Scientist: We start with an antibody Fv against a BON domain-containing protein from an Armatimonadota bacterium.

Target: MVGGTAMAAEDKEIMRLVHREFAKRPIEASRLAVYASRGVVYLHGQISILRGHDINLKEELETVITILKQRTGIRDVINQVTLR

Starting design: VH: QVQLQQSDAELVKPGASVKISCKASGYTFTDNKMHWAKQKPEQGLEWIGYIDPENGDTKYNEKFKGKATLTADKSSSTAYMQLNSLTSEDSAVYFCKRQGPKHWGQGTTLTVSS VL: DIQMTQSPASLSVSVGETVTITCRASENIKKALAWYQQKQGKSPQLLVYAANLLKDGVPSRFSGSGSGTQYSLKINSLQSEDFGSYYCQHINIDSSTFGGGTRLEIK

Predicted complex (target, then binder):
């Protein structure tokens, strides 16, 4: 069985897109873990509100997920992020 | 749909107290602080303070200490602001505002008149 | 406490013009700034948060910019429904400070 030793180009591009979407927002995402496979995005780890800001973190995460699901090439987003 | 529904306008006499309510729906009430702001006619907005409904902790703008008392009732998902020793300077529209930038109550007009 | 200085205090403009409203913070607020529109008799309505993020449903003729101590709200191609008051707010989880407001009147 030949395992995937290299990530597909589409999956790497999707992962960069996900990181850019989070970076637009006042979210502390240094402990966010992102993995993409075959158009499915897996979100793990934890996020918090960037220091000195005030947003509703749950609603902001839901907004990011909605934006991602509307992108060509993303079939689904699996959210397992802990909100801190 | 997040909604913050405030109590009706009040007309009161100087020296009285009033309690304005803000009923929250569409989210978990105890997850977010509730802020209050004052707006006098033709003037800007002033922050009064907040309450954390989870534990009852409050913080006040120094200008409003002794004037405003903030409380919350978890069982009814309602925040309250009591204003004491009313004078004409307290005539204003008062808003509740959910923590974060998005959600404001509709405002409660307070008129203090002799 | 952080002070927000908003300018101009009032503005009279025609439909179709471009308007810029500014807020200066007394110290670096790291883009923790929101812009609101308020119609007479109504509550403030969010336009922009985090200095440059447009709230969903707000027309693209509105935009926010700035960093550090200097922030701006720009309205391109002003529409008649845009008249009202505008406020900036420094939003911190522990406190909140509003700018003095800008009254936008349609000529």
């Amino acid at each position: 069985m030949v395992g995937g030793t290299a990530m597909a180009a589409e999956d790497k591009e999707i992962m960069r897109l996900v990181h850019r979407e989070f970076a637009k927002r006042p979210i502390e995402a240094s402990r966010l873990a992102v993995y993409a496979s075959r158009g499915v995005v897996y979100l793990h780890g934890q996020i918090s509100i960037l220091r000195g800001h005030d947003i509703n973190l749950k609603e902001e995460l839901e907004t990011v997920i909605t934006i991602l699901k509307q992108r060509t090439g993303i079939r689904d987003v699996i959210n397992q992020v802990t909100l801190r | 749909q997040v909604q913050l529904q405030q109590s009706d306008a009040e007309l009161v006499k100087p020296g009285a107290s009033v309690k304005i309510s803000c009923k929250a729906s569409g989210y978990t009430f105890t997850d977010n602080k509730m802020h209050w702001a004052k707006q006098k006619p033709e003037q800007g907005l002033e922050w009064i303070g907040y309450i954390d409904p989870e534990n009852g902790d409050t913080k006040y703008n120094e200008k409003f200490k002794g004037k405003a008392t903030l409380t919350a009732d978890k069982s009814s998902s309602t925040a309250y602001m009591q204003l004491n020793s009313l004078t004409s300077e307290d005539s204003a529209v008062y808003f509740c505002k959910r923590q974060g930038p998005k959600h404001w109550g509709q405002g409660t007009t307070l008129t203090v008149s002799s | 406490d952080i002070q927000m200085t908003q300018s101009p205090a009032s503005l009279s403009v025609s439909v179709g013009e471009t308007v810029t409203i500014t807020c200066r913070a007394s110290e670096n607020i790291k883009k923790a700034l929101a812009w609101y529109q308020q119609k007479q008799g109504k509550s403030p309505q969010l336009l922009v948060y985090a200095a440059n993020l447009l709230k969903d449903g707000v027309p693209s003729r509105f935009s926010g910019s700035g960093s550090g101590t200097q922030y701006s709200l720009k309205i391109n191609s002003l529409q008649s429904e845009d008249f009202g008051s505008y406020y900036c707010q420094h939003i911190n989880i522990d406190s909140s400070t509003f700018g003095g407001g800008t009254r936008l009147e349609i000529k």

How does it sit?

Colleague: VH grips target D54, N56 and E59, while VL meets R25, P26, H53, D54 and E60. Numbering is sequential along each chain, and residues without a VH or VL label are the target's. All structures and binding effects here are computed, not measured.

Scientist: The first trial is VH G100N, where glycine's backbone hydrogen-bonds to D54. What happens?

Colleague: It ranks far worse, and no reliable pose emerges. Lying so close to the target loop may leave no room for a side chain.

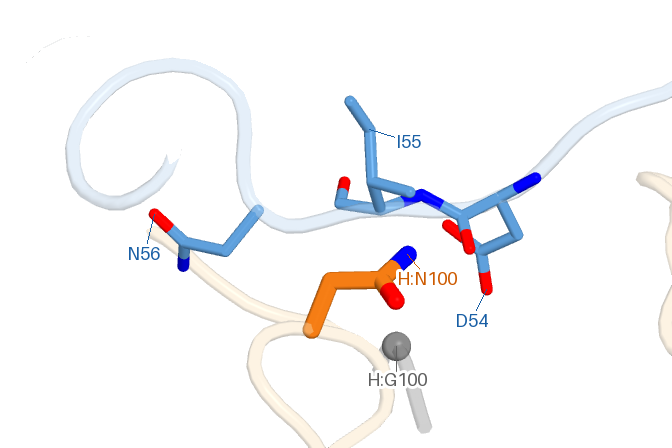
VH G100N overlaid on the earlier pose near D54, I55 and N56, with the old residue gray, the new orange and the target blue. Only one of the repeated predictions is pictured each time, with dashes for its possible hydrogen bonds; a bond that most other predictions lack is treated as absent in the text.

Scientist: What about VH N32D with VL I93L? The asparagine hydrogen-bonds to N56, and the isoleucine rests against D54.

Colleague: The pair ranks better and becomes the parent sequence. VH D32 only grazes N56, while VL L93 still meets D54. Leucine may fit more comfortably, but neither swap can be credited alone.

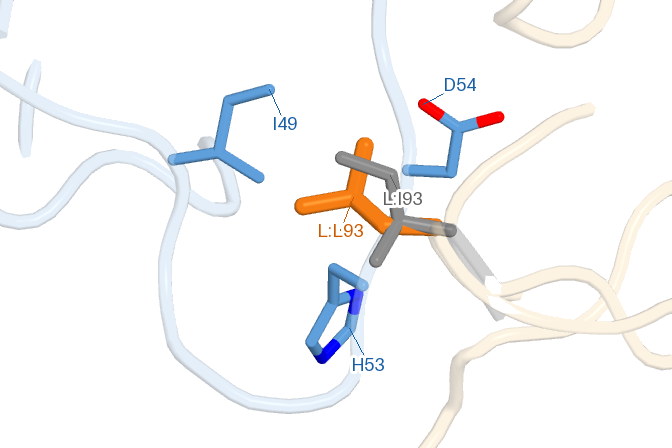
VL I93L beside I49, H53 and D54.

Scientist: VL A50 sits against P26. How does A50V fare?

Colleague: It is predicted to be severely damaging, leaving the placement uncertain. Valine's extra methyl groups probably crowd the proline ring.

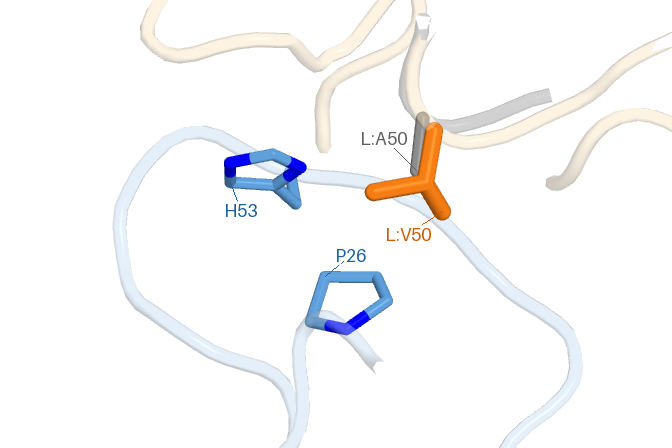
VL A50V overlaid on the earlier pose near P26 and H53.

Scientist: And VL I91L, where isoleucine leans on D54?

Colleague: The modelled interface improves, so this joins the parent sequence. Leucine keeps that contact, and branching farther from the backbone may ease its fit.

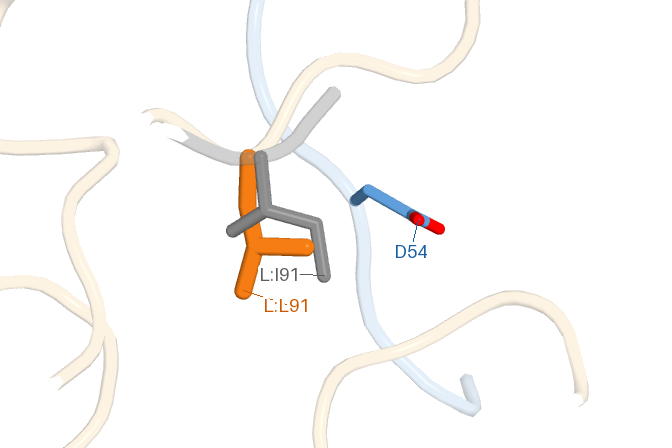
VL I91L beside D54.

Scientist: How does VH G100N do in this background, again replacing the glycine bonded to D54?

Colleague: It ranks far lower again, without a dependable pose. The VL changes apparently make no room for asparagine.

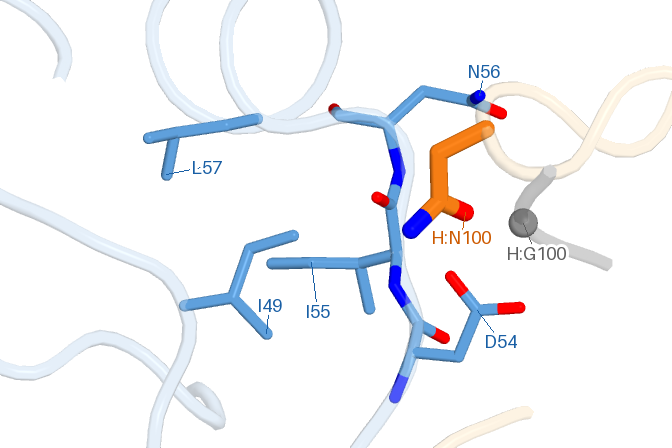
VH G100N overlaid on the earlier pose near I49 and D54 through L57.

Scientist: Take VH D32L with VL L91V. The aspartate brushes N56, and the leucine contacts D54.

Colleague: The variant is far inferior by the score and has no convincing placement. Valine may fall short of D54, or leucine may suit the polar N56 poorly.

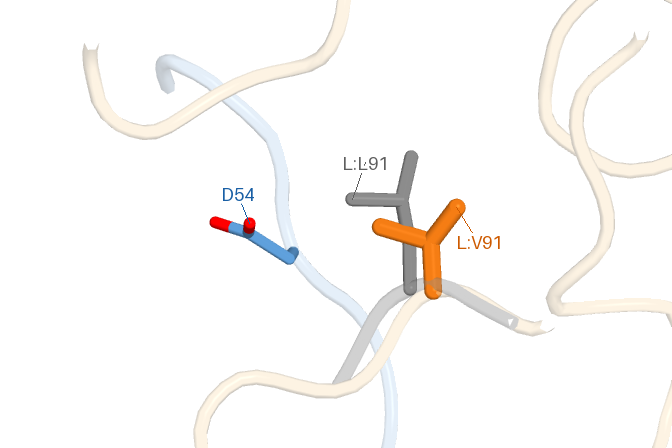
VL L91V beside D54.

Scientist: Next come VH R98Y, VH G100H and VL L93F. Arginine forms a salt bridge with E59, and glycine bonds to D54. Leucine now touches I49 and D54, with a backbone-to-backbone hydrogen bond to H53.

Colleague: Together they rank far worse, with the pose unresolved. Losing the charge or crowding the loop with rings could each explain it.

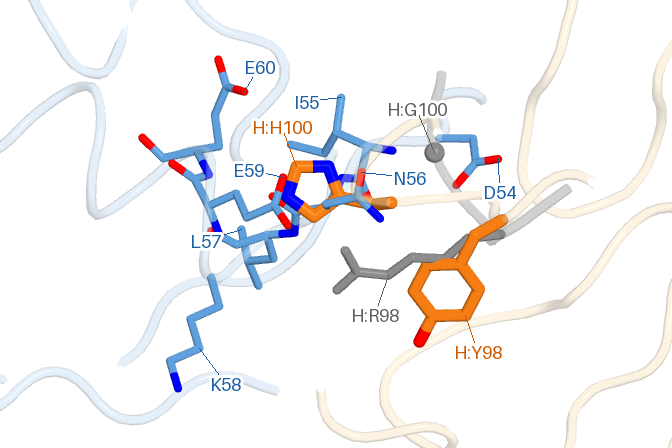
VH G100H and R98Y overlaid on the earlier pose near D54 through E60.

Scientist: What of VH R98P, VH P101V and VL Y49V? Arginine pairs with E59, and proline skims D54, I55 and N56. The framework tyrosine hydrogen-bonds to R25 and E60 and lies against E60.

Colleague: The modelled interface deteriorates sharply, and no trustworthy pose remains. The new side chains cannot supply those polar bonds, and relocating a proline may also reshape CDR-H3.

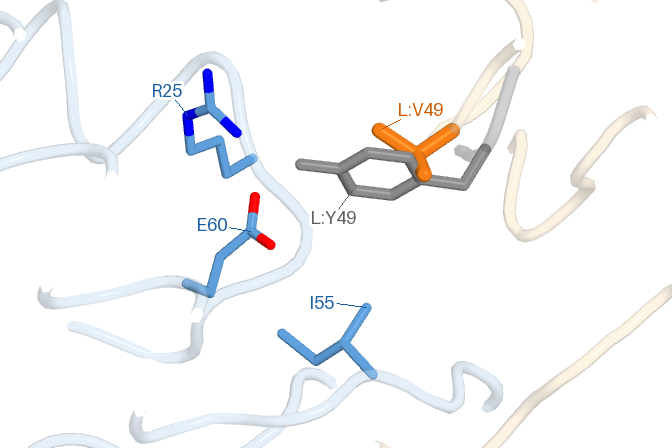
VL Y49V overlaid on the earlier pose near R25, I55 and E60.

Scientist: VL L53 lies against R25. What does L53S do?

Colleague: It ranks much lower, with no settled pose. Arginine's stem is nonpolar, and small, polar serine probably cannot cover it as leucine does.

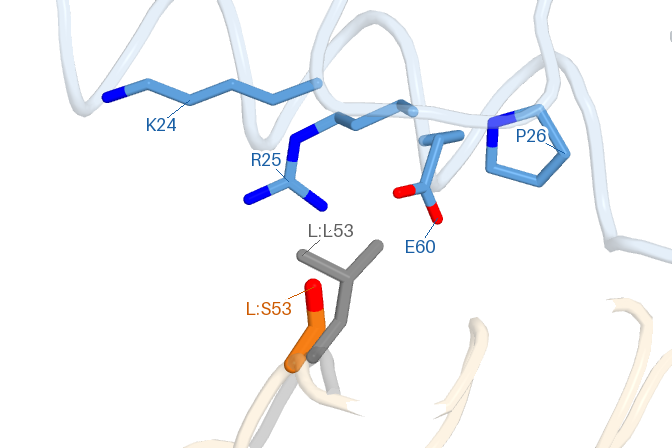
VL L53S overlaid on the earlier pose near K24, R25, P26 and E60.

Scientist: And VL A32G, where alanine touches H53?

Colleague: That ranks worse. Glycine makes only glancing contact with G52 and H53, suggesting that alanine's methyl group supports the histidine.

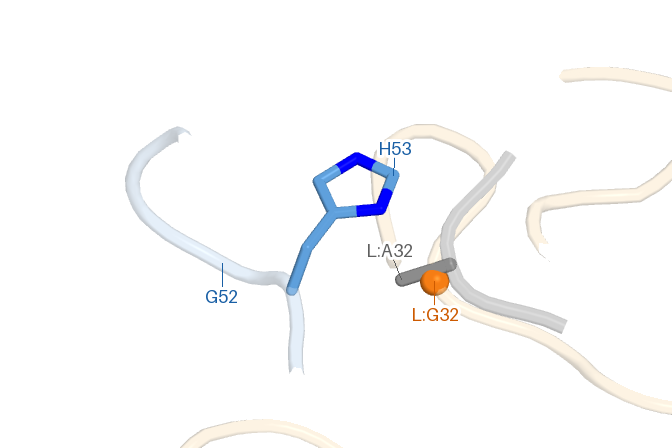
VL A32G beside G52 and H53.

Scientist: How about VH R98M, replacing E59's salt-bridge partner?

Colleague: The prediction is that it is highly damaging, with no credible pose. Methionine is long and flexible but neutral, so this isolated swap suggests the charge matters.

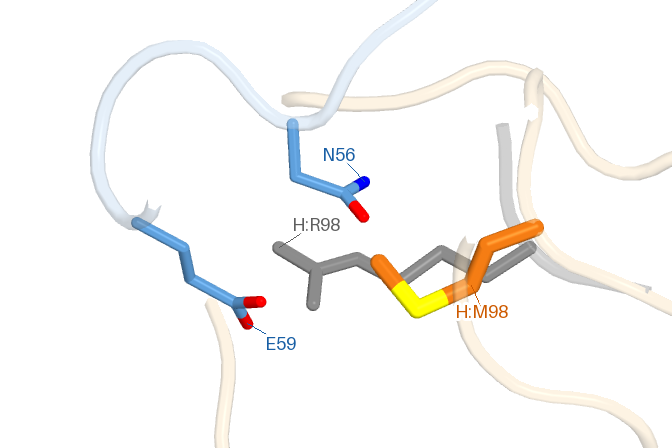
VH R98M overlaid on the earlier pose near N56 and E59.

Scientist: Consider VL L91I with VL L93G. Both leucines contact D54, and the second also meets I49 and H53's backbone.

Colleague: It ranks far worse. The pose shifts, VL I91 grazes Q70, and VL G93 has no consistent contact. Isoleucine held the original pose earlier, so losing the side chain at VL 93 may contribute, though it is not tested alone.

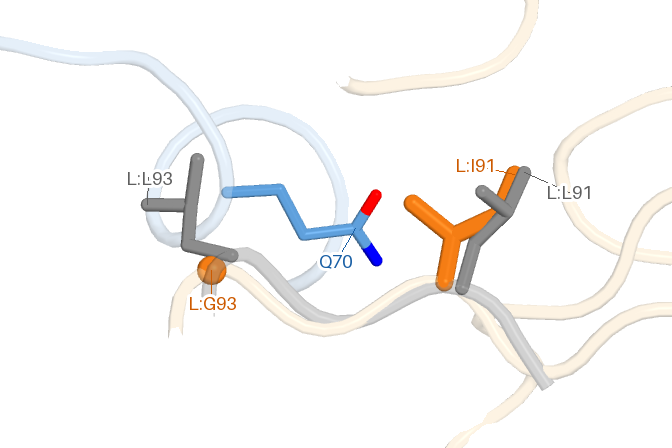
VL L91I and L93G near Q70, with the old binder overlaid on the new pose.

Scientist: What about VH R98W with VL D56M? Arginine pairs with E59, while the aspartate has no lasting target contact.

Colleague: By the score, this is greatly inferior. Tryptophan rests on N56 and methionine reaches T63, but that packing apparently cannot replace the salt bridge.

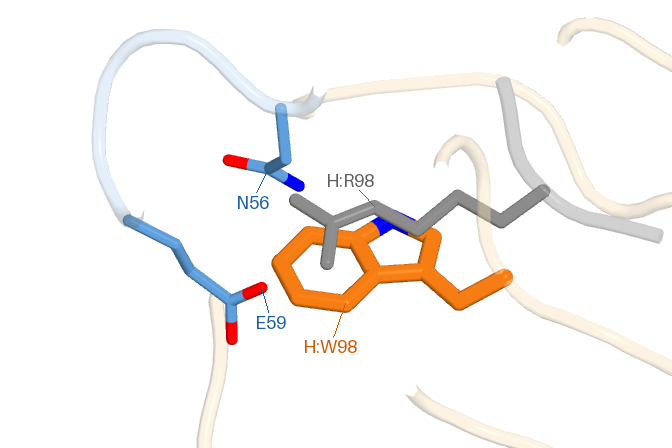
VH R98W beside N56 and E59.

Scientist: Then VL H90N with VL L91A? Histidine just brushes G52, and leucine meets D54.

Colleague: They rank much worse, and the placement is unclear. Alanine may leave a gap beside D54, and losing histidine could disturb CDR-L3's shape.

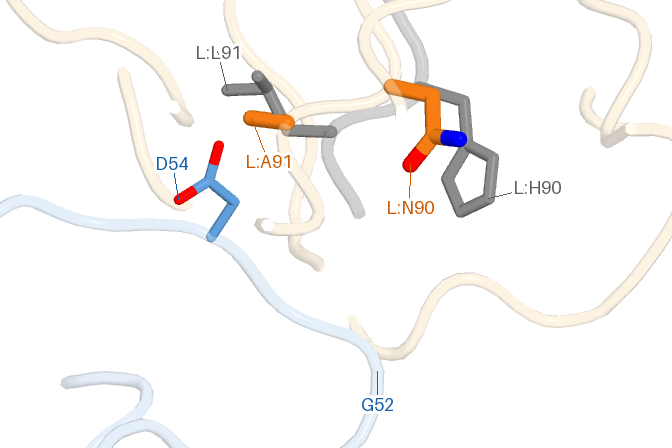
VL L91A and H90N overlaid on the earlier pose near G52 and D54.

Scientist: Suppose VH takes D32S, G100S and K102S. Aspartate grazes N56, glycine bonds to D54, and lysine lightly touches N56 and E59.

Colleague: The modelled interface deteriorates badly, with no reliable pose. Even serine may be too large at VH 100, though the charges at the other positions are lost too.

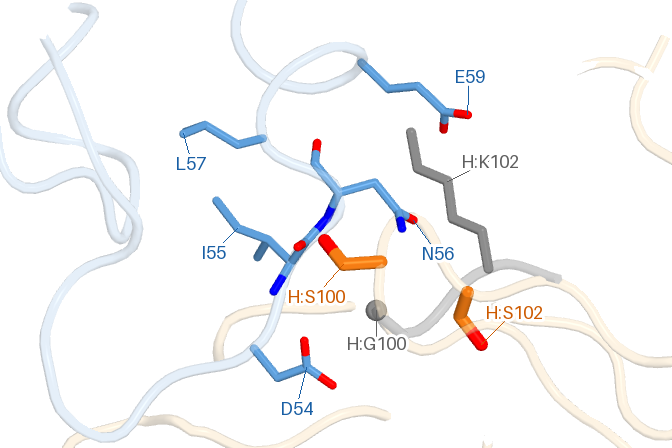
VH G100S and K102S overlaid on the earlier pose near D54 through L57 and E59.

Scientist: Now VL takes K30D, L54V and N92S. Lysine's backbone hydrogen-bonds to H53, leucine has no stable target contact, and asparagine skims G52, H53 and D54.

Colleague: This is predicted to be advantageous and becomes the parent sequence. VL D30 keeps the backbone bond and also nestles against H53, while the other positions' contacts are unchanged. Aspartate may suit histidine better than lysine does, but no trial separates the swaps.

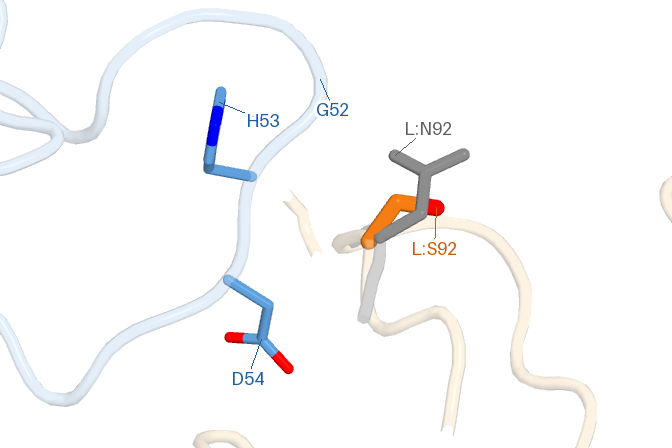
VL N92S beside G52, H53 and D54.

Scientist: VH Q99 now has a backbone hydrogen bond to N56. How does Q99Y go?

Colleague: It ranks far lower and lacks a dependable pose. Tyrosine could in principle keep a backbone bond, so its bulky ring is the likelier problem.

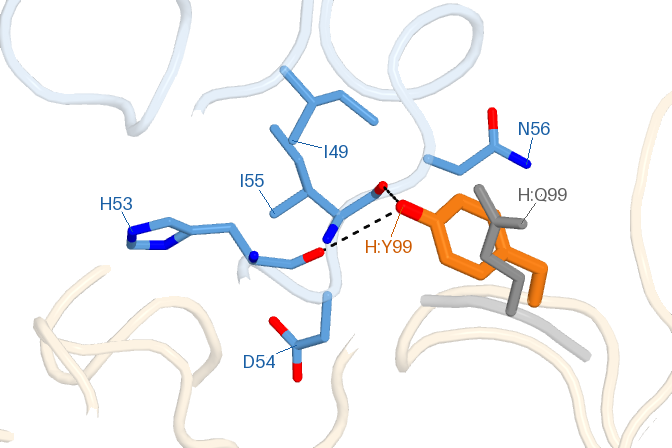
VH Q99Y overlaid on the earlier pose near I49 and H53 through N56.

Scientist: And VH G100Y, VH H103N and VL Y49F? Glycine bonds to D54, and histidine brushes N56 and E59. Tyrosine hydrogen-bonds to R25 and E60 and presses against I55 and E60.

Colleague: The combination ranks far worse, and the Fv docks differently. VH Y100 meets D11, I14, M15 and Y35 and hydrogen-bonds to A36's backbone. VL F49 touches Y35, and VH N103 makes no lasting contact. Added bulk and the missing VL hydroxyl may both disfavor the original site.

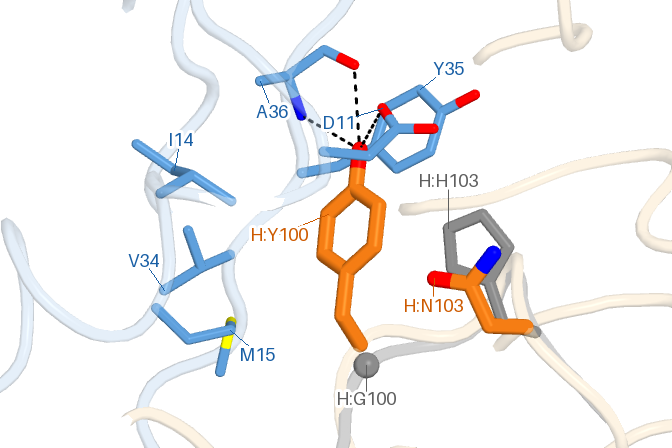
VH G100Y and H103N near D11, I14, M15, V34, Y35 and A36, with the old binder overlaid on the new pose.

Scientist: Which design is best overall?

Colleague: The one carrying VH N32D and VL K30D, L54V, I91L, N92S and I93L. It ranks far better than the start, with a confidently predicted interface where VH K102 also forms a salt bridge with E59.

Final design: VH: QVQLQQSDAELVKPGASVKISCKASGYTFTDDKMHWAKQKPEQGLEWIGYIDPENGDTKYNEKFKGKATLTADKSSSTAYMQLNSLTSEDSAVYFCKRQGPKHWGQGTTLTVSS VL: DIQMTQSPASLSVSVGETVTITCRASENIDKALAWYQQKQGKSPQLLVYAANLVKDGVPSRFSGSGSGTQYSLKINSLQSEDFGSYYCQHLSLDSSTFGGGTRLEIK

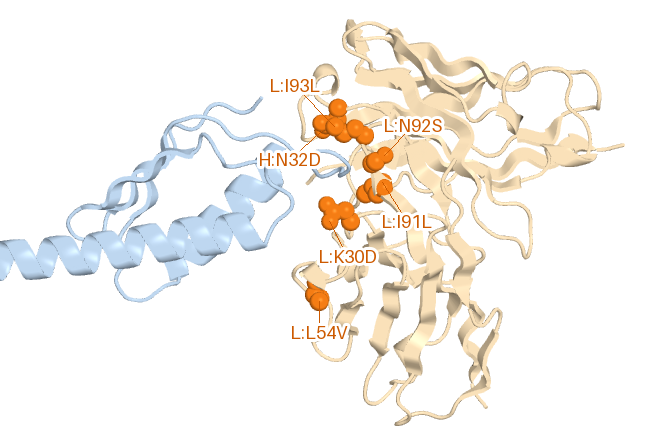
The whole final complex, with the target pale blue, the binder pale orange and side chains that differ from the start as orange spheres.

Scientist: So what does this target want from a binder?

Colleague: The predictions favor a close fit along its H53 to N56 loop. That means glycine at VH 100 and glutamine at VH 99 making backbone bonds, alanine at VL 32 against H53, and leucine at VL 91 near D54. Leucine at VL 93 and aspartate at VL 30 also belong to the best design, though each arrives with other swaps.

On the neighboring helix, they favor positive charge facing E59, especially VH R98. VL Y49 links R25 and E60 with its hydroxyl, although it is never changed alone. Beside it, R25 suits nonpolar VL L53, and P26 suits small VL A50.

Avoid neutralizing VH 98, enlarging VH 99, VH 100 or VL 50, and trimming the side chains that cover R25, H53 and D54.